An arginine on a helix of the target, a DUF2493 domain-containing protein from unclassified Caudoviricetes, sits where the heavy and light chains of an antibody Fv meet. All structures and binding outcomes described here are computed, and none comes from an experiment.

Target sequence: MIALVTGGREYRDRRELYGVLDKLHAERSFKFLVHGGARGADRMAHKWAKERGVQPVAMEALWDTEGDPAGTNRNLRMYEFAKPELIIAFSGGRGTANMMKVGYDAKRAGDPVEIIDVEDLSYA

Starting antibody: VH: EVQLVQSGAEVKKPGSSVKVSCKASGYTFRSYFISWVRQAPGQGLEWMGEIWSPPVILYYAQKFQGRVTITADESTSTAYMELSSLRSEDTAVYYCARVPKKTGVMDYWGQGTLVTVSS VL: NFMLTQPHSVSESPGKTVTISCTRSSGSITSTGVQWYQQRPGSAPTTVIYRNNERPSGVPDRFSGSIDSSSNSASLTISGLKTEDEADYYCQSADRETSAFVFGGGTKLTVL

Predicted starting complex, target first:
């Protein structure tokens, strides 16, 4: 299974991230964990993947050549490249919201992608 | 237990605006989108737009783009739909409906709000 | 951009079976899931079928949904018709390009 992680640059809750990813990995058996290569949730997920023997894949935004839309452009490319079956969203800002929108747009179009908003797990 | 309770009926003049509220209870507000659908008298259902909040994700039907504004307030579990530049053709019952993030399809509907636009 | 076309009305006797069609004008009917809503007079719609053929909790199993790729259509089938089934029925799907929801024009079911 290919999982994609998104979340904020200010995300710091290591216990939550490791707990969520450990549980989902035990249930789904991740082979690859794709993320945007940013600080916060992405970096933390990258470390988790290495510690668990899951191949991390970082897809950084091309800020220097694309400017302001680089983050949203990267999110589209990341989805199209990885074709993840699972998107896991940790708390974040506009970039995280955009990645979730990419996932929901794909789901509405018929892709077999599941989107897990980690904040919903706290409230359920 | 799940409830979507909408604001009361309104009578409006052409050129004015209307803002309909939809107060949710009995479930975790942030786990669901709120969609807005209207029905003119004797006619079918017409989708207007949808909001997810938080984080804010918005969809608008192209027919209404520029005239409709959809918002939500998580602290009060309330969604709002505002339609501006009203015309007589906007006379309709306006519904909110809950959309689970897991399914992406409507599952519970509000009672409806009649908006009558007349001079 | 597509339309969902439904017959304006259908009628059938109690205890019989009725099928309501929903034909998609462009693009495949299989590109997204099809929902069906029941609306009794003076009431808000309720969901009777989602994702082509799934029933919400509380919907009787005499309601069923199906897809026909060759005619590019969806169908709602109601068996063992009851007078309480008399209502307007709407199909709904999503537009793949815009993520907008699209409703069919609606079908009035009369139970004679």
């Amino acid at each position: 299974m290919i999982a994609l992680v998104t979340g904020g640059r200010e995300y710091r809750d290591r216990r939550e991230l490791y707990g969520v990813l450990d549980k989902l990995h035990a249930e789904r058996s991740f082979k690859f964990l794709v993320h945007g290569g940013a600080r916060g949730a992405d970096r933390m997920a990258h470390k988790w993947a290495k510690e668990r023997g899951v191949q991390p894949v970082a897809m950084e935004a091309l800020w220097d050549t694309e400017g302001d839309p680089a983050g949203t452009n990267r999110n589209l490319r990341m989805y199209e490249f990885a074709k993840p079956e699972l998107i896991i969203a940790f708390s974040g800002g506009r970039g995280t919201a955009n990645m979730m929108k990419v996932g929901y747009d794909a789901k509405r179009a018929g892709d077999p992608v599941e989107i897990i908003d980690v904040e919903d797990l706290s409230y359920a | 237990e799940v409830q979507l309770v909408q604001s009361g009926a309104e009578v409006k003049k052409p050129g004015s605006s209307v803002k309909v509220s939809c107060k949710a209870s009995g479930y975790t507000f942030r786990s669901y989108f709120i969609s807005w659908v209207r029905q003119a008298p004797g006619q079918g259902l017409e989708w207007m737009g949808e909001i997810w909040s938080p984080p804010v994700i918005l969809y608008y039907a192209q027919k209404f783009q520029g005239r409709v504004t959809i918002t939500a307030d998580e602290s009060t579990s309330t969604a709002y739909m505002e339609l501006s530049s009203l015309r007589s053709e906007d006379t309709a019952v306006y519904y909110c409906a809950r959309v689970p993030k897991k399914t992406g399809v409507m599952d519970y509907w509000g009672q409806g709000t009649l908006v009558t636009v007349s001079s | 951009n597509f339309m969902l076309t439904q017959p304006h009305s259908v009628s059938e006797s109690p205890g019989k079976t009725v099928t309501i069609s929903c034909t998609r004008s462009s693009g495949s009917i299989t590109s997204t899931g099809v929902q069906w809503y029941q609306q009794r007079p003076g009431s808000a719609p309720t969901t009777v079928i989602y994702r082509n053929n799934e029933r919400p909790s509380g919907v009787p199993d005499r309601f069923s949904g199906s897809i026909d790729s060759s005619s590019n259509s969806a169908s709602l089938t109601i068996s063992g018709l009851k007078t309480e089934d008399e209502a307007d029925y709407y199909c709904q799907s999503a537009d793949r390009e815009t993520s907008a929801f699209v409703f069919g024009g609606g079908t009035k079911l009369t139970v004679l």

Residues are numbered sequentially along each chain, not by an antibody scheme. The arginine, target Arg108, begins in a salt bridge with heavy Glu50 and rests against light Phe101. Each round edits the current lead, the best design so far.

Problem: In round 1, what comes of changing heavy Arg30 to Leu and heavy Phe33 to Ile, both in CDR-H1?

Solution: The pair is predicted to be severely damaging and is dropped. In the starting design, heavy Arg30 forms a salt bridge with target Glu119 and a hydrogen bond with target Tyr123, while heavy Phe33 lies against target Tyr104. The variant cannot be placed reliably, and losing either the charge or the ring could be responsible.

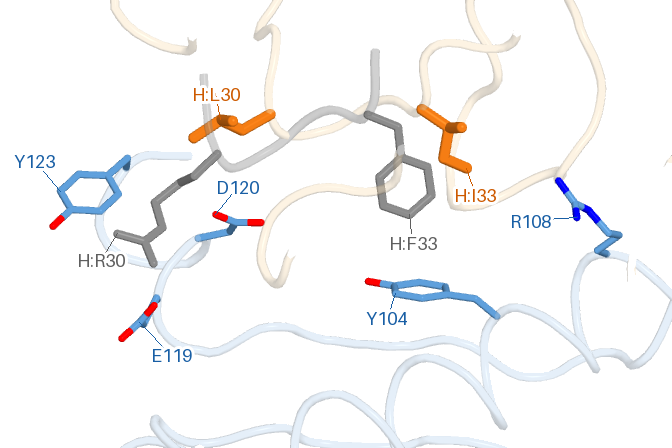
Heavy Arg30 to Leu and Phe33 to Ile near target Tyr104, Glu119 and Tyr123, with old side chains gray, new ones orange and target residues blue. Throughout, dashed lines are the polar contacts of just the one model drawn; the text goes by what most predictions agree on, which may be fewer bonds.

Problem: How does heavy Gly104 to Leu, in CDR-H3, fare in round 2?

Solution: It is expected to enhance affinity, and the variant becomes the current lead. Glycine has no lasting contact, whereas leucine nestles against target Tyr104, Lys107 and Arg108. It probably supplies a nonpolar partner for the tyrosine ring and the hydrocarbon stems of the basic side chains.

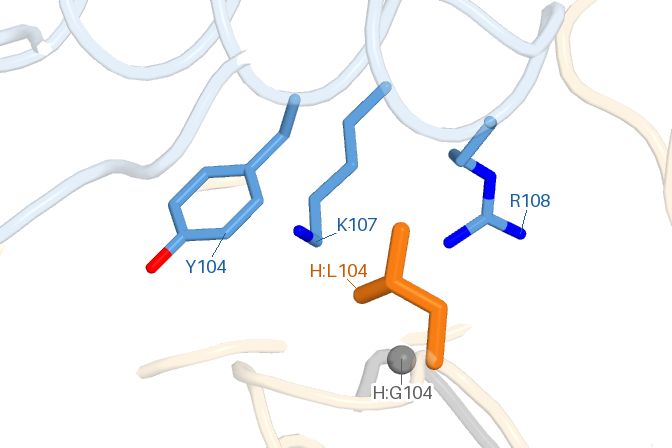
Heavy Gly104 to Leu beside target Tyr104, Lys107 and Arg108.

Problem: Round 3 combines heavy Glu50 to Phe in CDR-H2 with heavy Lys102 to Glu in CDR-H3. What follows?

Solution: The variant comes out far behind in the prediction, so the current lead stands. No dependable binding geometry emerges. Phenylalanine cannot reproduce the salt bridge from heavy Glu50 to target Arg108, a plausible cost. Heavy Lys102 hydrogen-bonds to target Lys107 through its own backbone, which glutamate could also do, but the edits are not tested apart.

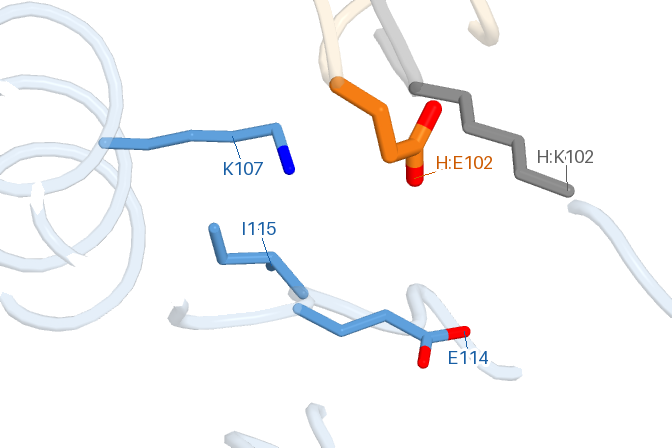
Heavy Lys102 to Glu, overlaid on the earlier design's pose, near target Lys107, Glu114 and Ile115.

Problem: What do heavy Arg30 to Lys and, in CDR-L3, light Ala94 to Gln do in round 4?

Solution: Together they are expected to reduce affinity, and neither is kept. In the current lead, heavy Arg30 forms salt bridges with target Asp117, Glu119 and Asp120, while lysine only touches target Tyr123. Light Gln94 meets target Arg108 as alanine does, but light Ser99 loses its backbone hydrogen bond to that arginine. These losses may outweigh new packing between heavy Tyr59 and target Asp105.

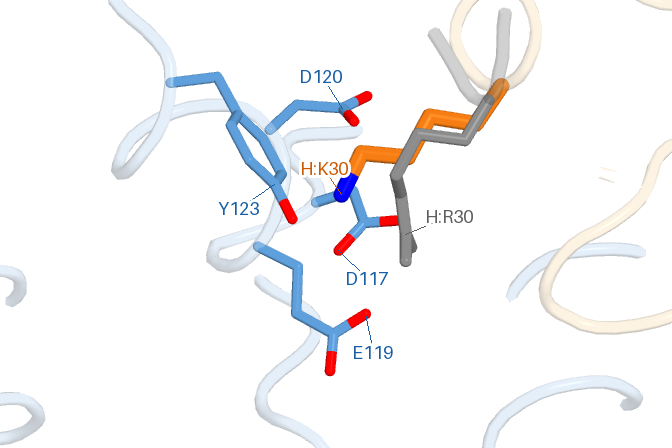
Heavy Arg30 to Lys with target Asp117, Glu119, Asp120 and Tyr123.

Problem: Round 5 changes light Arg96 to Leu in CDR-L3. How does the interface respond?

Solution: The modelled interface deteriorates sharply, and the arginine stays. It lies against target Ala109, hydrogen-bonds to that residue's backbone and pairs with the charge of target Asp111. Leucine can make neither polar interaction, which may be why the variant has no convincing placement.

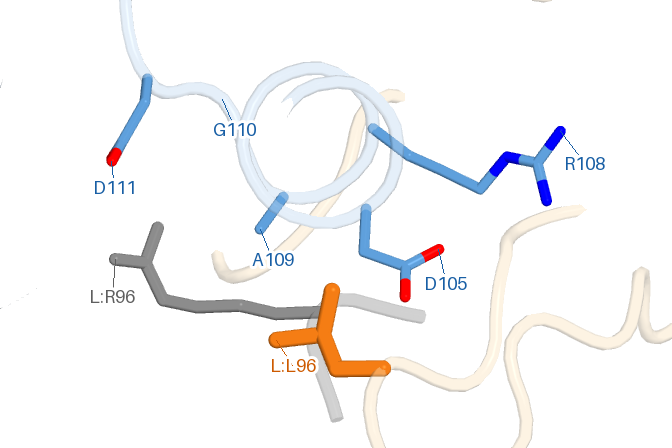
Light Arg96 to Leu near target Ala109, Gly110 and Asp111.

Problem: What is the effect of heavy Thr28 to Phe, in CDR-H1, in round 6?

Solution: The edit is predicted to be tolerated, with no real gain, and is not adopted. Threonine and phenylalanine both lean on target Tyr123, so the larger ring finds no new partner.

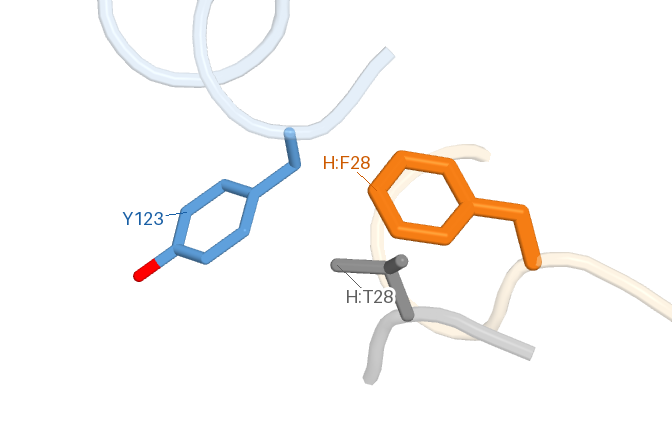
Heavy Thr28 to Phe beside target Tyr123.

Problem: Where do heavy Arg30 to Glu and, in CDR-H2, heavy Tyr59 to Lys leave the design in round 7?

Solution: It is predicted to bind more weakly and is set aside. Heavy Glu30 loses the arginine's hold on target Asp117, Glu119 and Asp120, presumably because acid now faces acid. Heavy Lys59 replaces the tyrosine's hydrogen bond to target Asp105 with a salt bridge, but also brings positive charge close to target Lys101. Either mismatch could contribute.

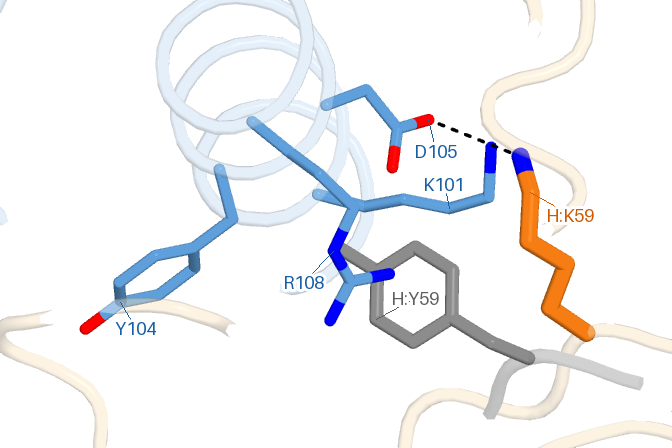
Heavy Tyr59 to Lys among target Lys101, Tyr104, Asp105 and Arg108.

Problem: Round 8 pairs heavy Phe33 to Tyr with heavy Tyr59 to Leu. How does it compare?

Solution: The combination is expected to reduce affinity greatly, leaving the current lead in place. The modelled complex is too uncertain to show new contacts. Leucine lacks the hydroxyl that heavy Tyr59 offers target Asp105, while heavy Tyr33 adds a hydroxyl to a ring that rests on target Tyr104. The cost could lie at either position.

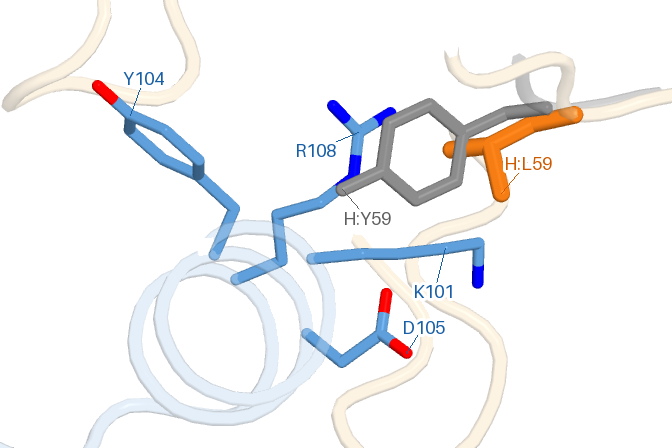
Heavy Tyr59 to Leu, overlaid on the earlier design's pose, with target Lys101, Tyr104, Asp105 and Arg108.

Problem: What happens in round 9, with heavy Val56 to Met in CDR-H2 and heavy Leu104 to Glu?

Solution: Much weaker binding is predicted, with no trustworthy pose, and both edits are discarded. Heavy Val56 has no persistent contact to lose, whereas heavy Leu104 covers target Tyr104, Lys107 and Arg108. Glutamate might seem suited to those basic neighbours, but burying its charge may be costly. An effect of the methionine cannot be excluded.

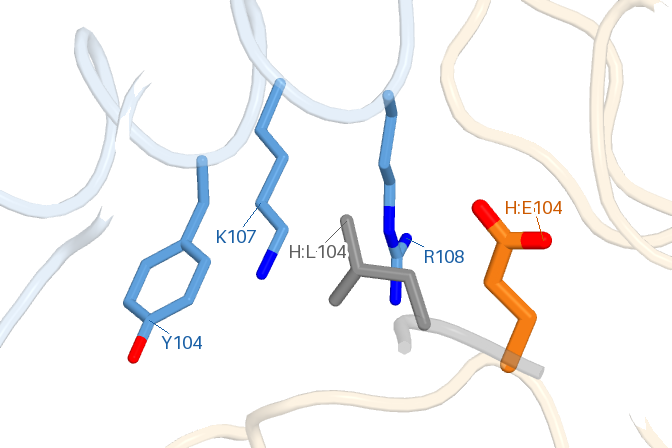
Heavy Leu104 to Glu beside target Tyr104, Lys107 and Arg108.

Problem: Round 10 brings heavy Trp52 to Leu in CDR-H2 and light Thr32 to Asn in CDR-L1. What results?

Solution: The modelled interface improves greatly, and both edits enter the current lead. Light Asn32 keeps the threonine's contact with target Ala109 and adds hydrogen bonds to the backbone of target Arg108 and Ala109. An amide plausibly suits this helix end, where backbone groups are exposed. Heavy Leu52 only grazes target Tyr104, which the tryptophan presses against. Packing also lapses between heavy Leu104 and target Tyr104, and between heavy Arg30 and target Tyr123. The new bonds may explain the gain, but neither edit is isolated.

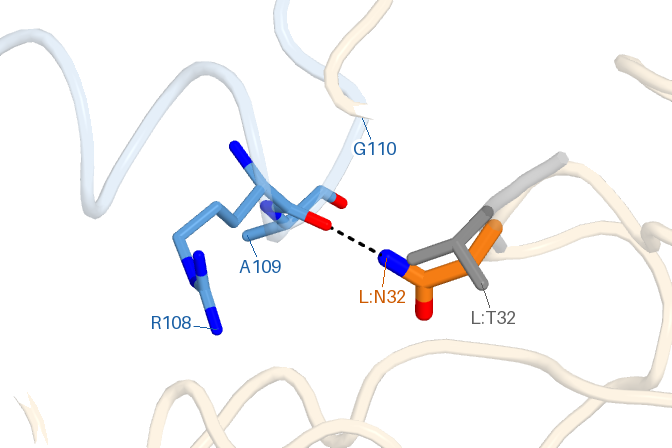
Light Thr32 to Asn with target Arg108, Ala109 and Gly110.

Problem: How do heavy Glu50 to Gln and heavy Tyr59 to Ile perform in round 11?

Solution: They are predicted to be highly damaging and go no further. Glutamine removes the charge that pairs with target Arg108, and isoleucine cannot make the tyrosine's hydrogen bond to target Asp105. Both losses may matter, though the variant yields no reliable structure in which to check.

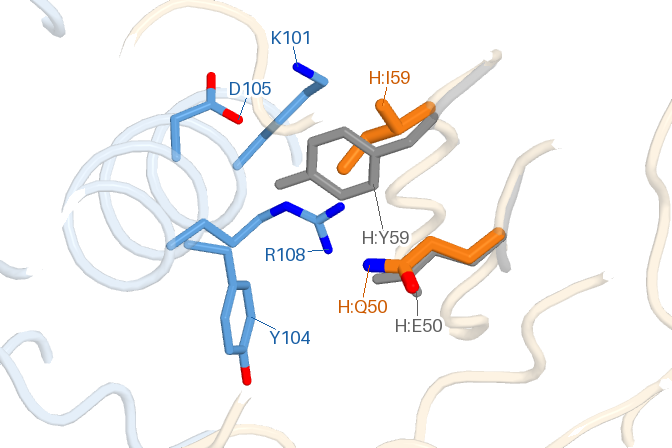
Heavy Tyr59 to Ile and Glu50 to Gln, overlaid on the earlier design's pose, near target Lys101, Asp105 and Arg108.

Problem: In round 12, what comes of heavy Phe33 to Val with heavy Pro54 to Ala in CDR-H2?

Solution: This variant comes out behind in the prediction and is not retained. Valine seems too short to reach target Tyr104 as the ring does, while alanine, like proline, merely brushes target Asp117. Heavy Tyr59 leaves target Lys101, and light Ser99 loses its hydrogen bond to target Asp105. Renewed packing of heavy Thr28 and Arg30 against target Tyr123, and of heavy Leu52 against target Tyr104, apparently fails to compensate.

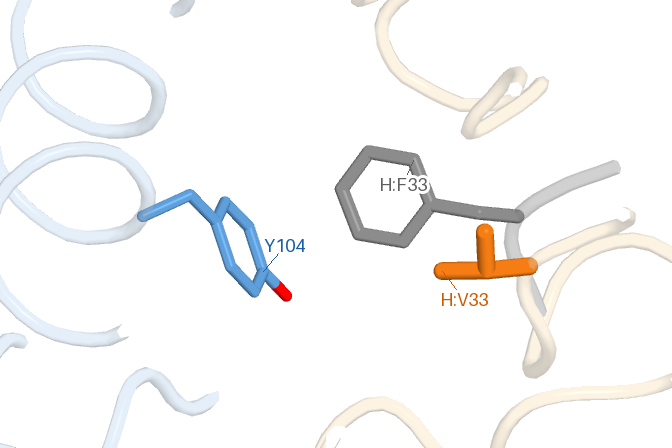
Heavy Phe33 to Val beside target Tyr104.

Problem: Round 13 edits CDR-L3 with light Ser99 to Leu and light Phe101 to Asn. How does it fare?

Solution: The design is predicted to bind more tightly and becomes the current lead. Light Leu99 trades the serine's hydrogen bonds for packing across target Asp105, Arg108 and Ala109, while light Asn101 retains little of the phenylalanine's contact with target Arg108. Heavy Tyr59 leaves target Lys101 and gains a hydrogen bond to the backbone of target Asp105. Broader coverage of the helix may help, but the result belongs to the pair.

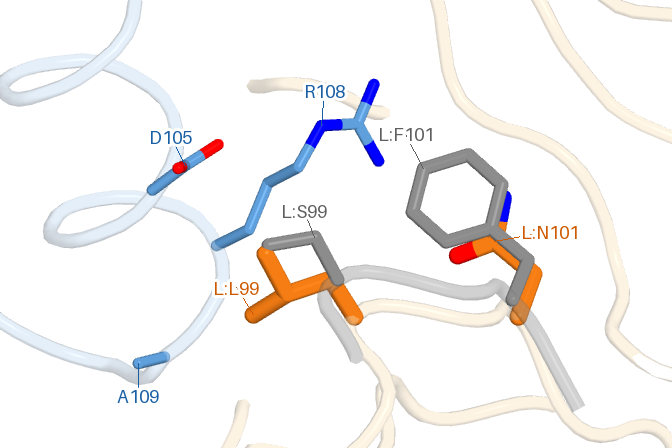
Light Ser99 to Leu and Phe101 to Asn with target Asp105, Arg108 and Ala109.

Problem: What does heavy Arg30 to Lys do alone, in round 14?

Solution: It comes out about level in the prediction, and the current lead keeps arginine. Salt bridges to target Asp117 and Asp120 give way to a bridge with target Glu119, and heavy Lys101 picks up target Asp117. The acidic patch seems to accept either base. This casts suspicion on light Gln94 in round 4, although the surrounding design differs.

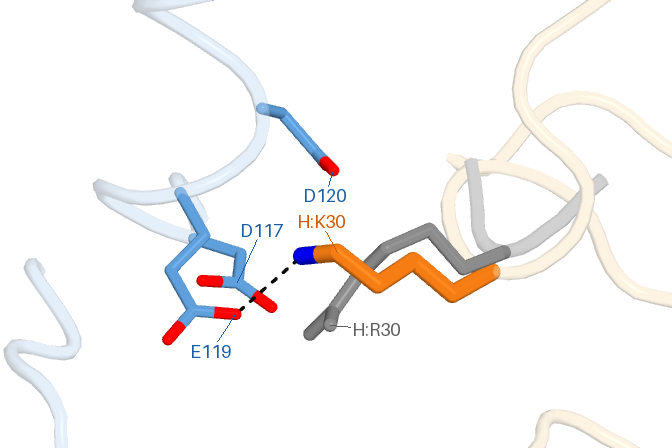
Heavy Arg30 to Lys near target Asp117, Glu119 and Asp120.

The best design overall is that of round 13, far ahead of the start in the prediction and with a confidently modelled interface. It carries heavy Trp52 to Leu, heavy Gly104 to Leu, light Thr32 to Asn, light Ser99 to Leu and light Phe101 to Asn.

Final antibody: VH: EVQLVQSGAEVKKPGSSVKVSCKASGYTFRSYFISWVRQAPGQGLEWMGEILSPPVILYYAQKFQGRVTITADESTSTAYMELSSLRSEDTAVYYCARVPKKTLVMDYWGQGTLVTVSS VL: NFMLTQPHSVSESPGKTVTISCTRSSGSITSNGVQWYQQRPGSAPTTVIYRNNERPSGVPDRFSGSIDSSSNSASLTISGLKTEDEADYYCQSADRETLANVFGGGTKLTVL

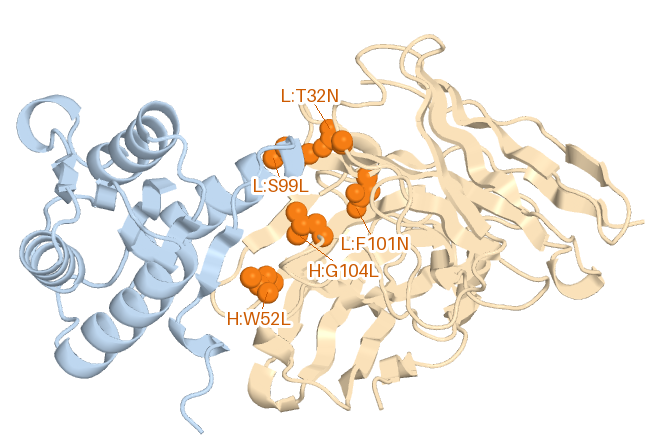
The whole final complex, with the target pale blue, the antibody pale orange and side chains that differ from the start as orange spheres.

The predictions favor a binder that surrounds target Arg108, with an acid at heavy 50 for its charge and leucines at heavy 104 and light 99 alongside it. They also favor phenylalanine at heavy 33 against target Tyr104, tyrosine at heavy 59 bonding to target Asp105, and a basic residue at heavy 30 facing the acidic patch. At the helix end, light Asn32 bonds to the target backbone and light Arg96 meets target Ala109, while nonpolar heavy Pro55 and Ile57 cover target Met100. Large rings at heavy 52 and light 101 appear dispensable.

The predictions argue against leucine at light 96. On the less certain evidence of paired edits, they also discourage acids at heavy 30 or 104, losing the charge at heavy 50, and replacing heavy Phe33 or Tyr59.